Interviewer: The target is a bacterial HTH deoR-type domain-containing protein: MKRSNEEIRQRREEILHYLLENGKTEIKKLSQYFQVSEMTIRRDCAKLAEMGQITQSFGIVECYQEVEGQKNDPLEQIKLALAKESARHVKNGDTLFINTSSTATASLQFLKDTSIILMTNNLAVAKIEHHPDSSIILSGGEIRYSKQALTGDIAVDSFAHARSDISIIGCDGVDLTTGITTSVFHEAKINSKIIENSSTLIVVCDYRKIGHQANFTIGKIEDIDILITDSYADEKVLTALEKMGIQIIQVQV

The starting minibinder is: SLEELIDMMMVLGRKARAFNIQLERVEADGNPSAEMINIAIKNGNYYKMALEDVIDAAKEVKKELQ

Structure prediction before any mutation:
């Protein structure tokens, strides 16, 4: 039975997701997983390789990485690209809220030359180099050492009396039905307050979070001004989000 | 269908935007790295593929009108 163009494109996207999550994979294993012939997988991989998305050697395929050496987790490279793009939107003098997301916090690496007023509940910011004219405001609250985060009602209250010009946050899900969600119970109320008090809200999410529903709602889809994601995100979900007026920026790694 | 064509045009718009942003970065840098150029190539390939999808969808709509 012939496959539609949509089914072929979806399978190629799923092959990319599989390789991002599982690393080097044999064509035979992909054939078994997707229940198509090895020849079909080879054609898919040939197209993906032509587009610069994968490399193939001796029946083994993996996602292409431009980074020299062997310290690449492809997902970490995606997160760094999202962080870099988010930082472009921050201007000198901005009051910036950042939550405890590792992706959102990574944006600070790209703000060393930008004078900001940063407010965050992420203890890790003390180890990050900032512009000498920047002011760093750490929320109060209860320390959760395993996550290097400040939590609880004092942390929530710290954000209740401030408003950002721009906020950069991560989350565990962005979905049309459930909105912006997190799996981290102790941070849900803080994230909700950050969102509520943001003038411009940037959400940074890799493809795994797009169309995903986590346990605790922190905001509505309408609260998002800019969604920054990668090129592997589900295009149908992105189209639906864009129809709601969200500015979507996709980055490539 | 016409709905599919419109949705694919939206995808094309996003890919064009990503490509233009990367070209602006290359131009502003003045001395771009191999990585920056490779990212531009990847964005260009996504844009090309989205354009091909739109053209194919438009051909299917044309057949439906005949």
């Amino acid at each position: 039975m012939k496959r539609s163009n949509e089914e072929i494109r979806q399978r190629r996207e799923e092959i990319l997701h599989y390789l991002l999550e599982n690393g080097k994979t044999e064509i035979k294993k992909l054939s078994q997983y997707f229940q198509v012939s090895e020849m079909t997988i080879r054609r898919d991989c040939a197209k993906l390789a032509e587009m610069g998305q994968i490399t193939q050697s001796f029946g083994i395929v993996e996602c292409y990485q431009e980074v020299e050496g062997q310290k690449n987790d492809p997902l970490e490279q995606i997160k760094l690209a999202l962080a870099k793009e988010s930082a472009r939107h921050v201007k000198n003098g901005d009051t910036l809220f950042i939550n405890t997301s590792s992706t959102a916090t990574a944006s600070l690496q790209f703000l060393k030359d930008t004078s900001i007023i940063l407010m965050t509940n992420n203890l890790a910011v003390a180890k990050i180099e900032h512009h000498p004219d920047s002011s760093i405001i750490l929320s109060g609250g209860e320390i959760r050492y395993s996550k290097q985060a400040l939590t609880g009602d004092i942390a929530v209250d710290s954000f209740a009396h401030a408003r950002s010009d721009i906020s950069i946050i991560g989350c565990d899900g962005v979905d049309l039905t459930t909105g912006i969600t997190t799996s981290v119970f102790h941070e849900a109320k803080i994230n909700s307050k950050i969102i509520e008090n943001s003038s411009t809200l940037i959400v940074v999410c890799d493809y795994r979070k797009i169309g995903h529903q986590a346990n605790f709602t922190i905001g509505k889809i309408e609260d998002i001004d800019i969604l920054i994601t990668d090129s592997y995100a589900d295009e149908k979900v992105l189209t639906a989000l864009e129809k709601m007026g969200i500015q979507i920026i996709q980055v490539q790694v | 269908s016409l709905e599919e064509l419109i949705d694919m045009m939206m995808v094309l718009g996003r890919k064009a935007r990503a490509f233009n942003i990367q070209l602006e970065r290359v131009e502003a840098d003045g001395n771009p790295s191999a990585e920056m150029i490779n990212i531009a190539i990847k964005n260009g390939n996504y844009y090309k593929m989205a354009l091909e999808d739109v053209i194919d969808a438009a051909k299917e709509v044309k057949k439906e009108l005949q």

Designer: All structures and outcomes here are computed predictions, with no experimental confirmation.

Interviewer: Is binding lost with R17E and Y46H?

Designer: Yes, predicted binding declines sharply. In helix 1, binder Arg17 forms a salt bridge with target Glu242 and hydrogen-bonds to the Ile248 backbone. In helix 2, binder Tyr46 rests against target Gln53, Ser231 and Gln252. The candidate has no reliable pose. Glutamate may repel Glu242, but the edits can't be judged separately. The start remains the working design.

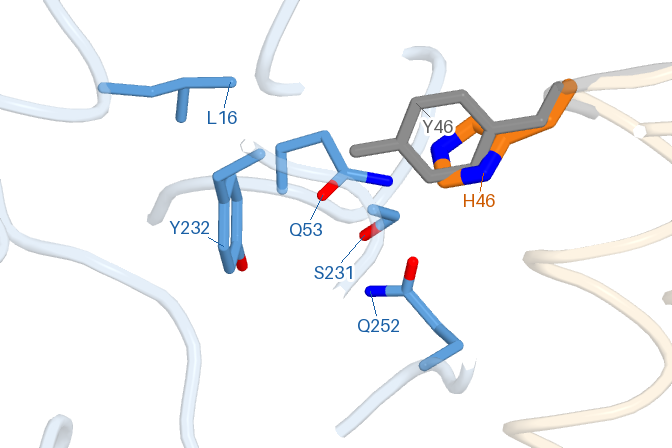
Y46H is overlaid on the earlier pose near target Gln53, Ser231 and Gln252, with the old side chain gray, the new one orange and target residues blue. In every panel, a dashed line is a polar contact in that particular model; the text follows the consensus of the predictions, so the two can differ.

Interviewer: Is the binder improved by R17K, E35N and E52M?

Designer: It appears not; predicted binding hardly changes, so none is kept. Binder Lys17 retains the bond to target Ile248 but drops the salt bridge, suggesting that bridge is dispensable. In helix 2, position 35 trades target Glu66 for Val67, and position 52 gives up only a glancing contact.

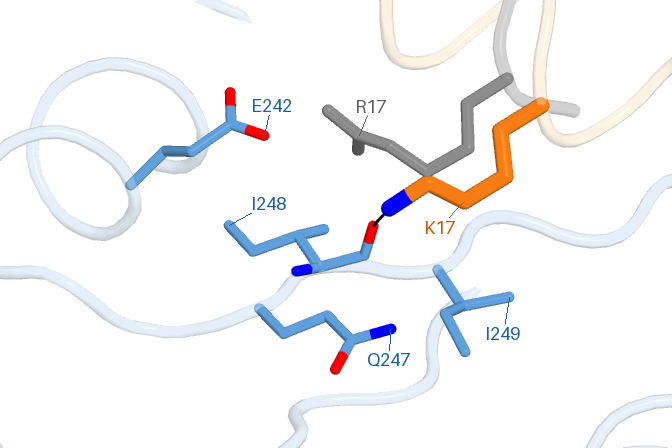
R17K is shown with target Glu242 and Ile248.

Interviewer: Does the R14K and N45E candidate show enhanced affinity over the working design?

Designer: No, predicted affinity is greatly diminished, with no dependable placement. Binder Arg14, in helix 1, pairs with target Glu235 and Glu242 and hydrogen-bonds to Thr239. Lysine keeps the charge but probably can't reproduce the bonding of arginine's broad guanidinium group. Replacing binder Asn45, which bonds to the target's Met51 backbone from helix 2, may also contribute.

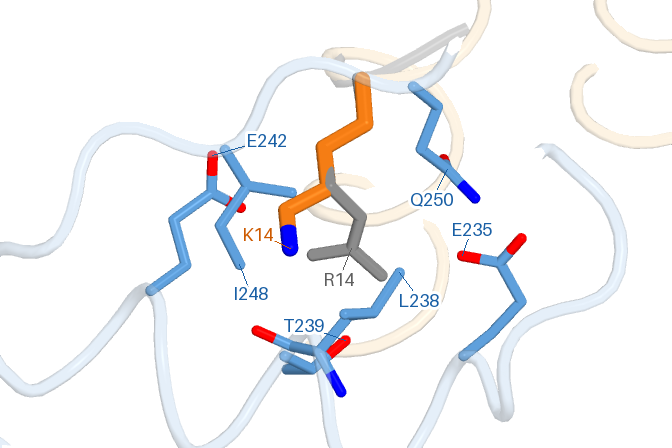
R14K is overlaid on the earlier pose near target Glu235, Thr239 and Glu242.

Interviewer: Rank I39K, K42L and N45E together against the working design: which binds more strongly?

Designer: The working design is predicted to be stronger. Along binder helix 2, Lys39 still touches target Gln252, but Leu42 lacks lysine's hydrogen bond to the target's Val253 backbone, and Glu45 only grazes target Met51. Neither leucine nor charged glutamate has a side-chain hydrogen-bond donor, which may explain the decline.

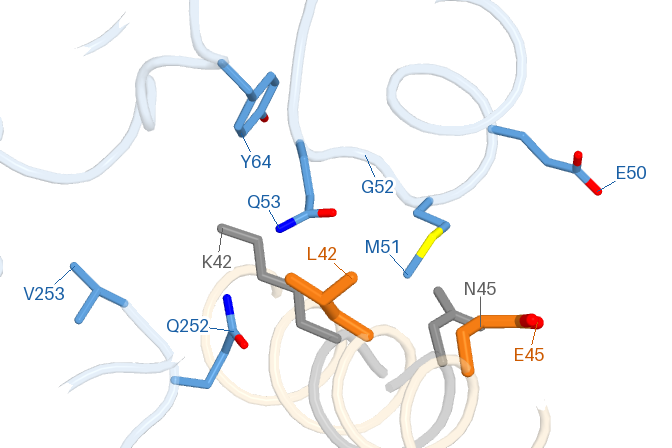
K42L and N45E are shown with target Met51, Gln53, Gln252 and Val253.

Interviewer: Does binding rise after R14E and I39V?

Designer: No, it falls steeply in the prediction, and no credible complex emerges. Binder Glu14 would put a negative charge between target Glu235 and Glu242, so repulsion is plausible. I39V also trims a side chain that lies against target Gln252.

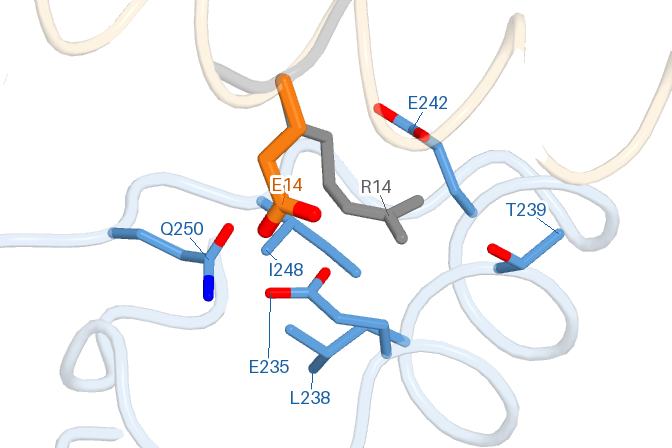
R14E is overlaid on the earlier pose near target Glu235 and Glu242.

Interviewer: Any binding benefit from R14P and R25M?

Designer: None. The pair is a large predicted liability, with an uncertain pose. Proline removes binder Arg14's bonding groups and may distort helix 1. Further along that helix, methionine can't keep Arg25's salt bridge to target Glu85, though it removes a positive charge near target Arg88.

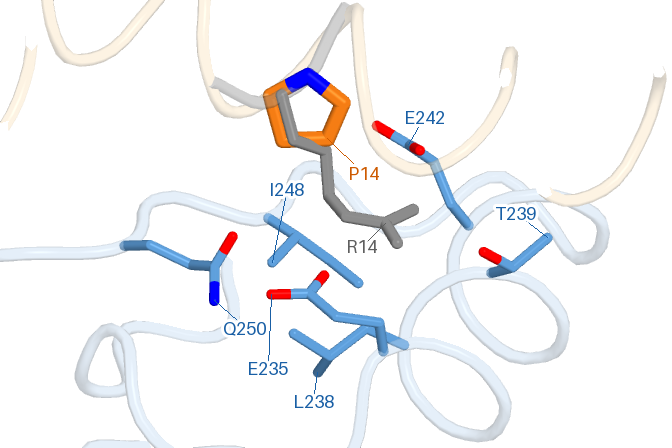
R14P is overlaid on the earlier pose near target Glu235, Leu238 and Glu242.

Interviewer: Is binding lost with D7E, M10K and N45E?

Designer: Yes, modelled binding drops heavily. Early in helix 1, binder Asp7 pairs with target Lys243, while binder Met10 lies across target Thr239, Glu242 and Lys243. The new lysine might repel Lys243, and N45E again removes a donor to target Met51. Without a trustworthy pose, the cause stays open.

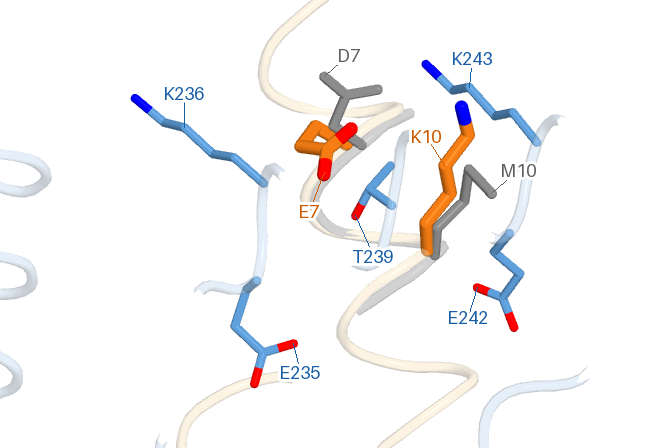
M10K and D7E are overlaid on the earlier pose near target Thr239, Glu242 and Lys243.

Interviewer: Is the binder improved by R25Y, N38Q and Y46D?

Designer: It appears so; predicted binding strengthens, and this becomes the working design. Binder Tyr25 hydrogen-bonds to target Glu85 and lies against Lys84 and Arg88, while binder Glu24 gains a salt bridge to that arginine. Replacing a positive charge with a neutral ring plausibly suits this basic patch. In helix 2, position 38 moves from target Glu66 to Tyr64, and Asp46 gives up tyrosine's packing but hydrogen-bonds to target Gln53 and Gln252. No single edit can take the credit.

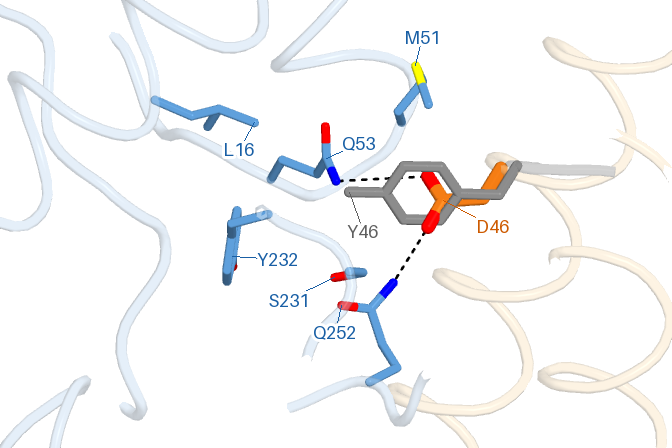
Y46D is shown with target Gln53, Ser231 and Gln252.

Interviewer: Does the M10I and Y25M candidate show enhanced affinity?

Designer: No, computed affinity is diminished. Binder Ile10 touches the same target residues as methionine did, but binder Met25 only brushes target Lys84, and binder Glu24 loses its bridge to target Arg88. That suggests the tyrosine's ring and hydroxyl matter, although packing by binder Val11 and Arg14 also thins, so M10I may share the blame.

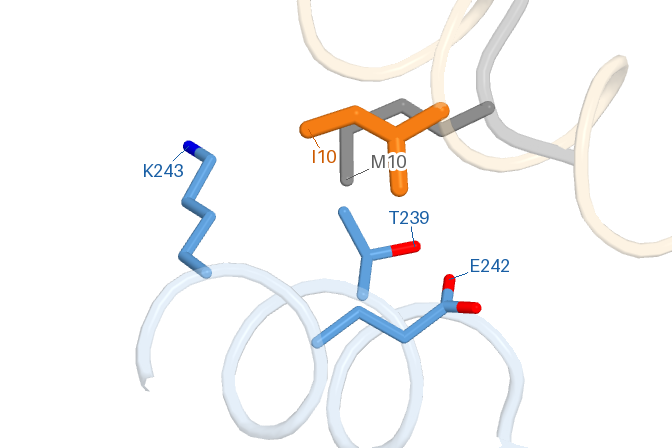
M10I is shown with target Thr239, Glu242 and Lys243.

Interviewer: Which binds more strongly, I21R with E24R or the working design?

Designer: The working design, by a wide predicted margin. In helix 1, binder Ile21 leans on target Glu85, and binder Glu24 pairs with target Arg88. The candidate can't be placed reliably, but arginines here would forfeit that pairing and might crowd positive charge against Arg88.

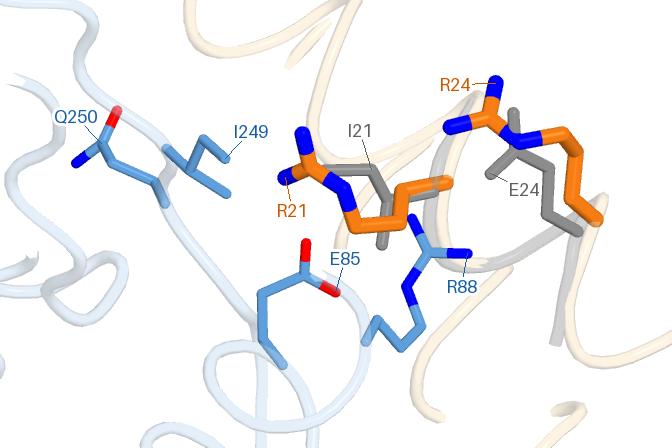
I21R and E24R are overlaid on the earlier pose near target Glu85 and Arg88.

Interviewer: Does binding rise after M10R, R14I and N45V?

Designer: No, it is predicted to fall a long way, and the pose is unresolved. Binder Ile14 can't form arginine's salt bridges, binder Val45 can't donate asparagine's bond to target Met51, and binder Arg10 would bring a like charge near target Lys243. Any of these could contribute.

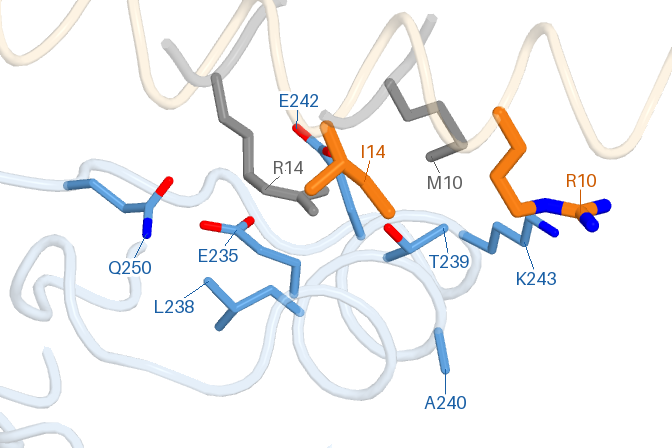
R14I and M10R are overlaid on the earlier pose near target Glu235, Glu242 and Lys243.

Interviewer: Any binding benefit from M49G, A50I and D53L?

Designer: None; they are a predicted liability. In binder helix 2, Gly49 loses methionine's contact with target Met51, and Leu53 loses aspartate's salt bridge to target Arg9. Position 50 makes no lasting contact before or after. The lost contacts probably matter, and glycine may also loosen the helix.

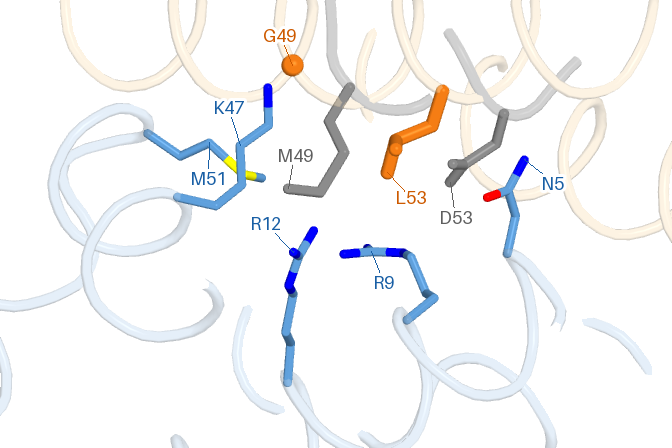
M49G and D53L are shown with target Arg9 and Met51.

Interviewer: Is binding lost with Q38M and D46P?

Designer: Yes, predicted binding declines. Binder position 38 lets go of target Tyr64, and binder Pro46 touches target Gln252 without aspartate's hydrogen bonds. The binder shifts, bringing its Met49 and Ala50 onto target Gln252 while its Ile39 and Lys42 come away, and the bond to target Val253 disappears. Proline may be bending helix 2.

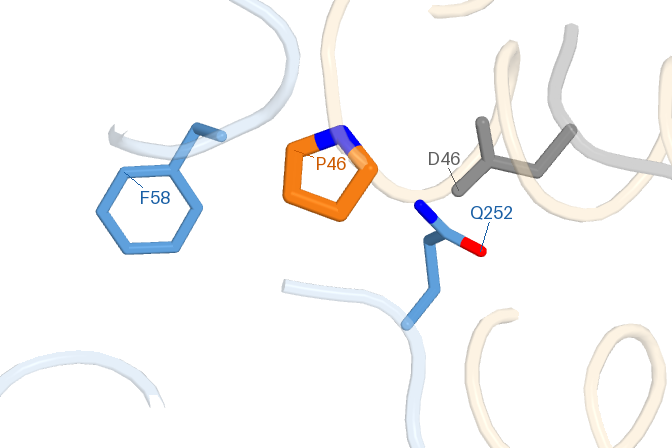
D46P is shown near target Phe58 and Gln252, with the old binder overlaid on the new pose.

Interviewer: Is the binder improved by R17Q and N43A?

Designer: It appears so; modelled binding is stronger, and both edits join the working design. Binder Gln17 gives up arginine's bonds to target Glu242 and Ile248 and settles against Ile249. Binder Ala43 keeps asparagine's contact with target Gln252, which binder Gln22 now reaches too. Small, helix-friendly alanine may allow a closer fit, but neither edit is tested alone.

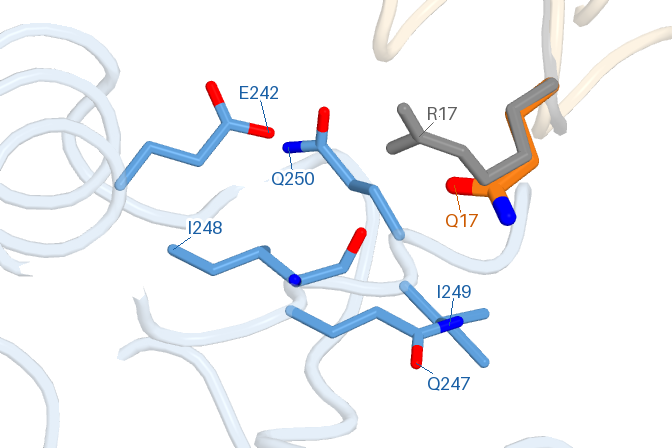
R17Q is shown with target Glu242, Ile248 and Ile249.

Interviewer: Does the R14Y, E24Y and Y25K candidate show enhanced affinity?

Designer: No, expected affinity is much diminished, with no convincing pose. Tyrosines can't supply the salt bridges of binder Arg14 and Glu24, and binder Lys25 would return positive charge beside target Lys84 and Arg88. Both patches along helix 1 probably suffer.

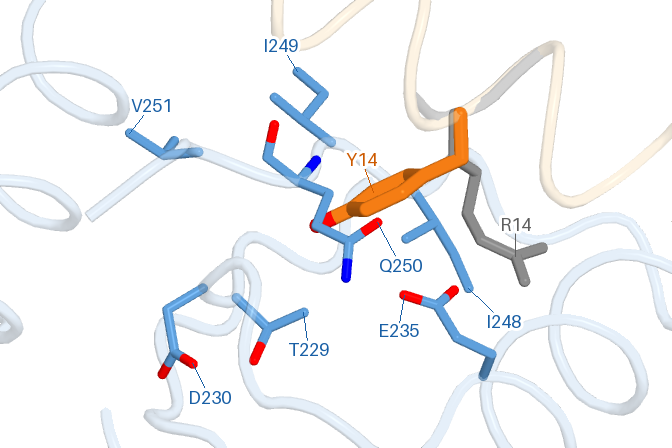
R14Y is overlaid on the earlier pose near target Glu235, Ile248 and Gln250.

Interviewer: Rank M10Y, D46T and E52K together against the working design: which is stronger?

Designer: Neither; they look equivalent in the prediction, so the working design stays. Binder Tyr10 covers target Thr239, Glu242 and Lys243 as methionine does. Binder Asp46 by now only skims target Ser231 and Gln252, and threonine likewise skims Gln252. Binder position 52 has no stable contact either way, so there seems little to gain or lose.

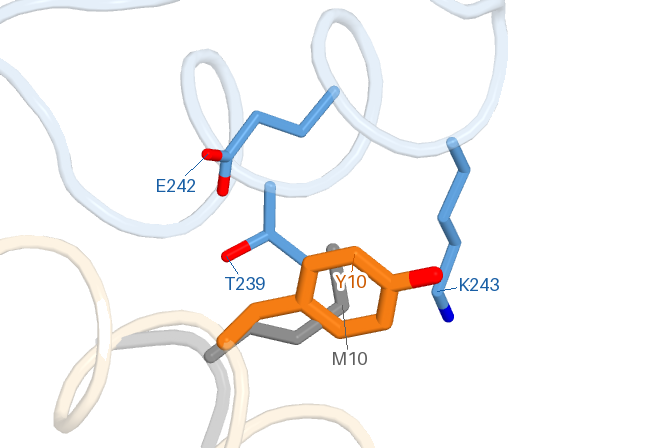
M10Y is shown with target Thr239, Glu242 and Lys243.

Interviewer: Does binding rise after V11L, I39F and M49L?

Designer: No, predicted binding falls sharply. Binder Val11, in helix 1, touches target Glu235, while binder Ile39 and Met49 meet target Gln252 and Arg9 respectively. All remain hydrophobic, and with no reliable pose, the contacts don't explain the drop. Extra bulk at 11 or 39 is one possibility.

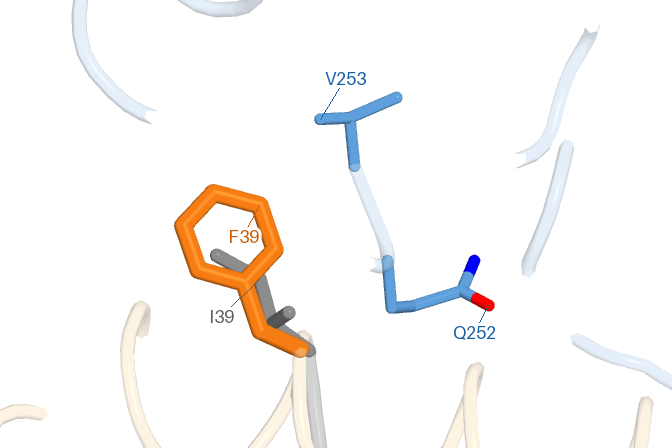
I39F is overlaid on the earlier pose near target Gln252 and Val253.

Interviewer: Which design is best overall?

Designer: The one carrying R25Y, N38Q and Y46D together with R17Q and N43A. It is predicted to bind far better than the start, with a confidently modelled interface.

Its sequence is: SLEELIDMMMVLGRKAQAFNIQLEYVEADGNPSAEMIQIAIKAGNDYKMALEDVIDAAKEVKKELQ

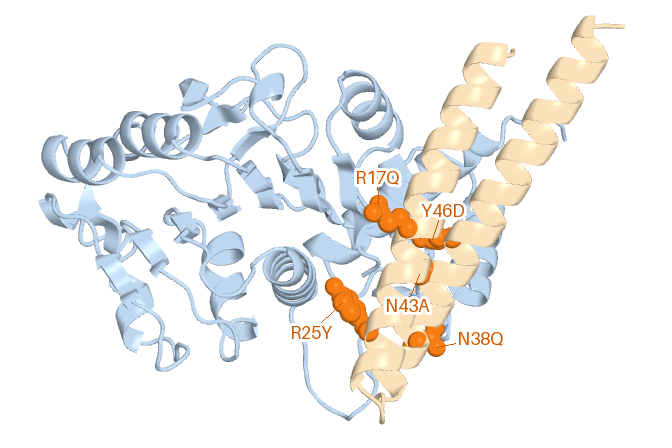
The final complex shows the target in pale blue and the binder in pale orange, with side chains that differ from the start as orange spheres.

Interviewer: What does this target want from a binder?

Designer: On helix 1, the predictions favor arginine at 14, reaching target Glu235 and Glu242. Every candidate replacing it fares far worse, though each carries other edits too. Around it, binder Asp7 pairs with target Lys243 and binder Lys15 with target Glu235, while position 10 seems suited to a large uncharged side chain such as methionine or tyrosine. Neutral glutamine serves at 17. Facing target Lys84, Glu85 and Arg88, the favored binder combination is Ile21, Glu24 and Tyr25, offering packing, a negative charge and a hydrogen-bonding ring.

On helix 2, they favor Ile39, Lys42 and a small Ala43 around target Gln252, joined by Gln22 from helix 1, with the lysine bonding to the target's Val253 backbone. Binder Met49 and Asp53 supply packing and an opposite charge for target Arg9.

The predictions argue against positive charge at binder positions 10 and 24, or at 25 in place of tyrosine, as well as glutamate at 17 or 45, proline or glycine within the helices, and possibly added bulk at 11 or 39. Each of these cautions is inferred from edits made in combination.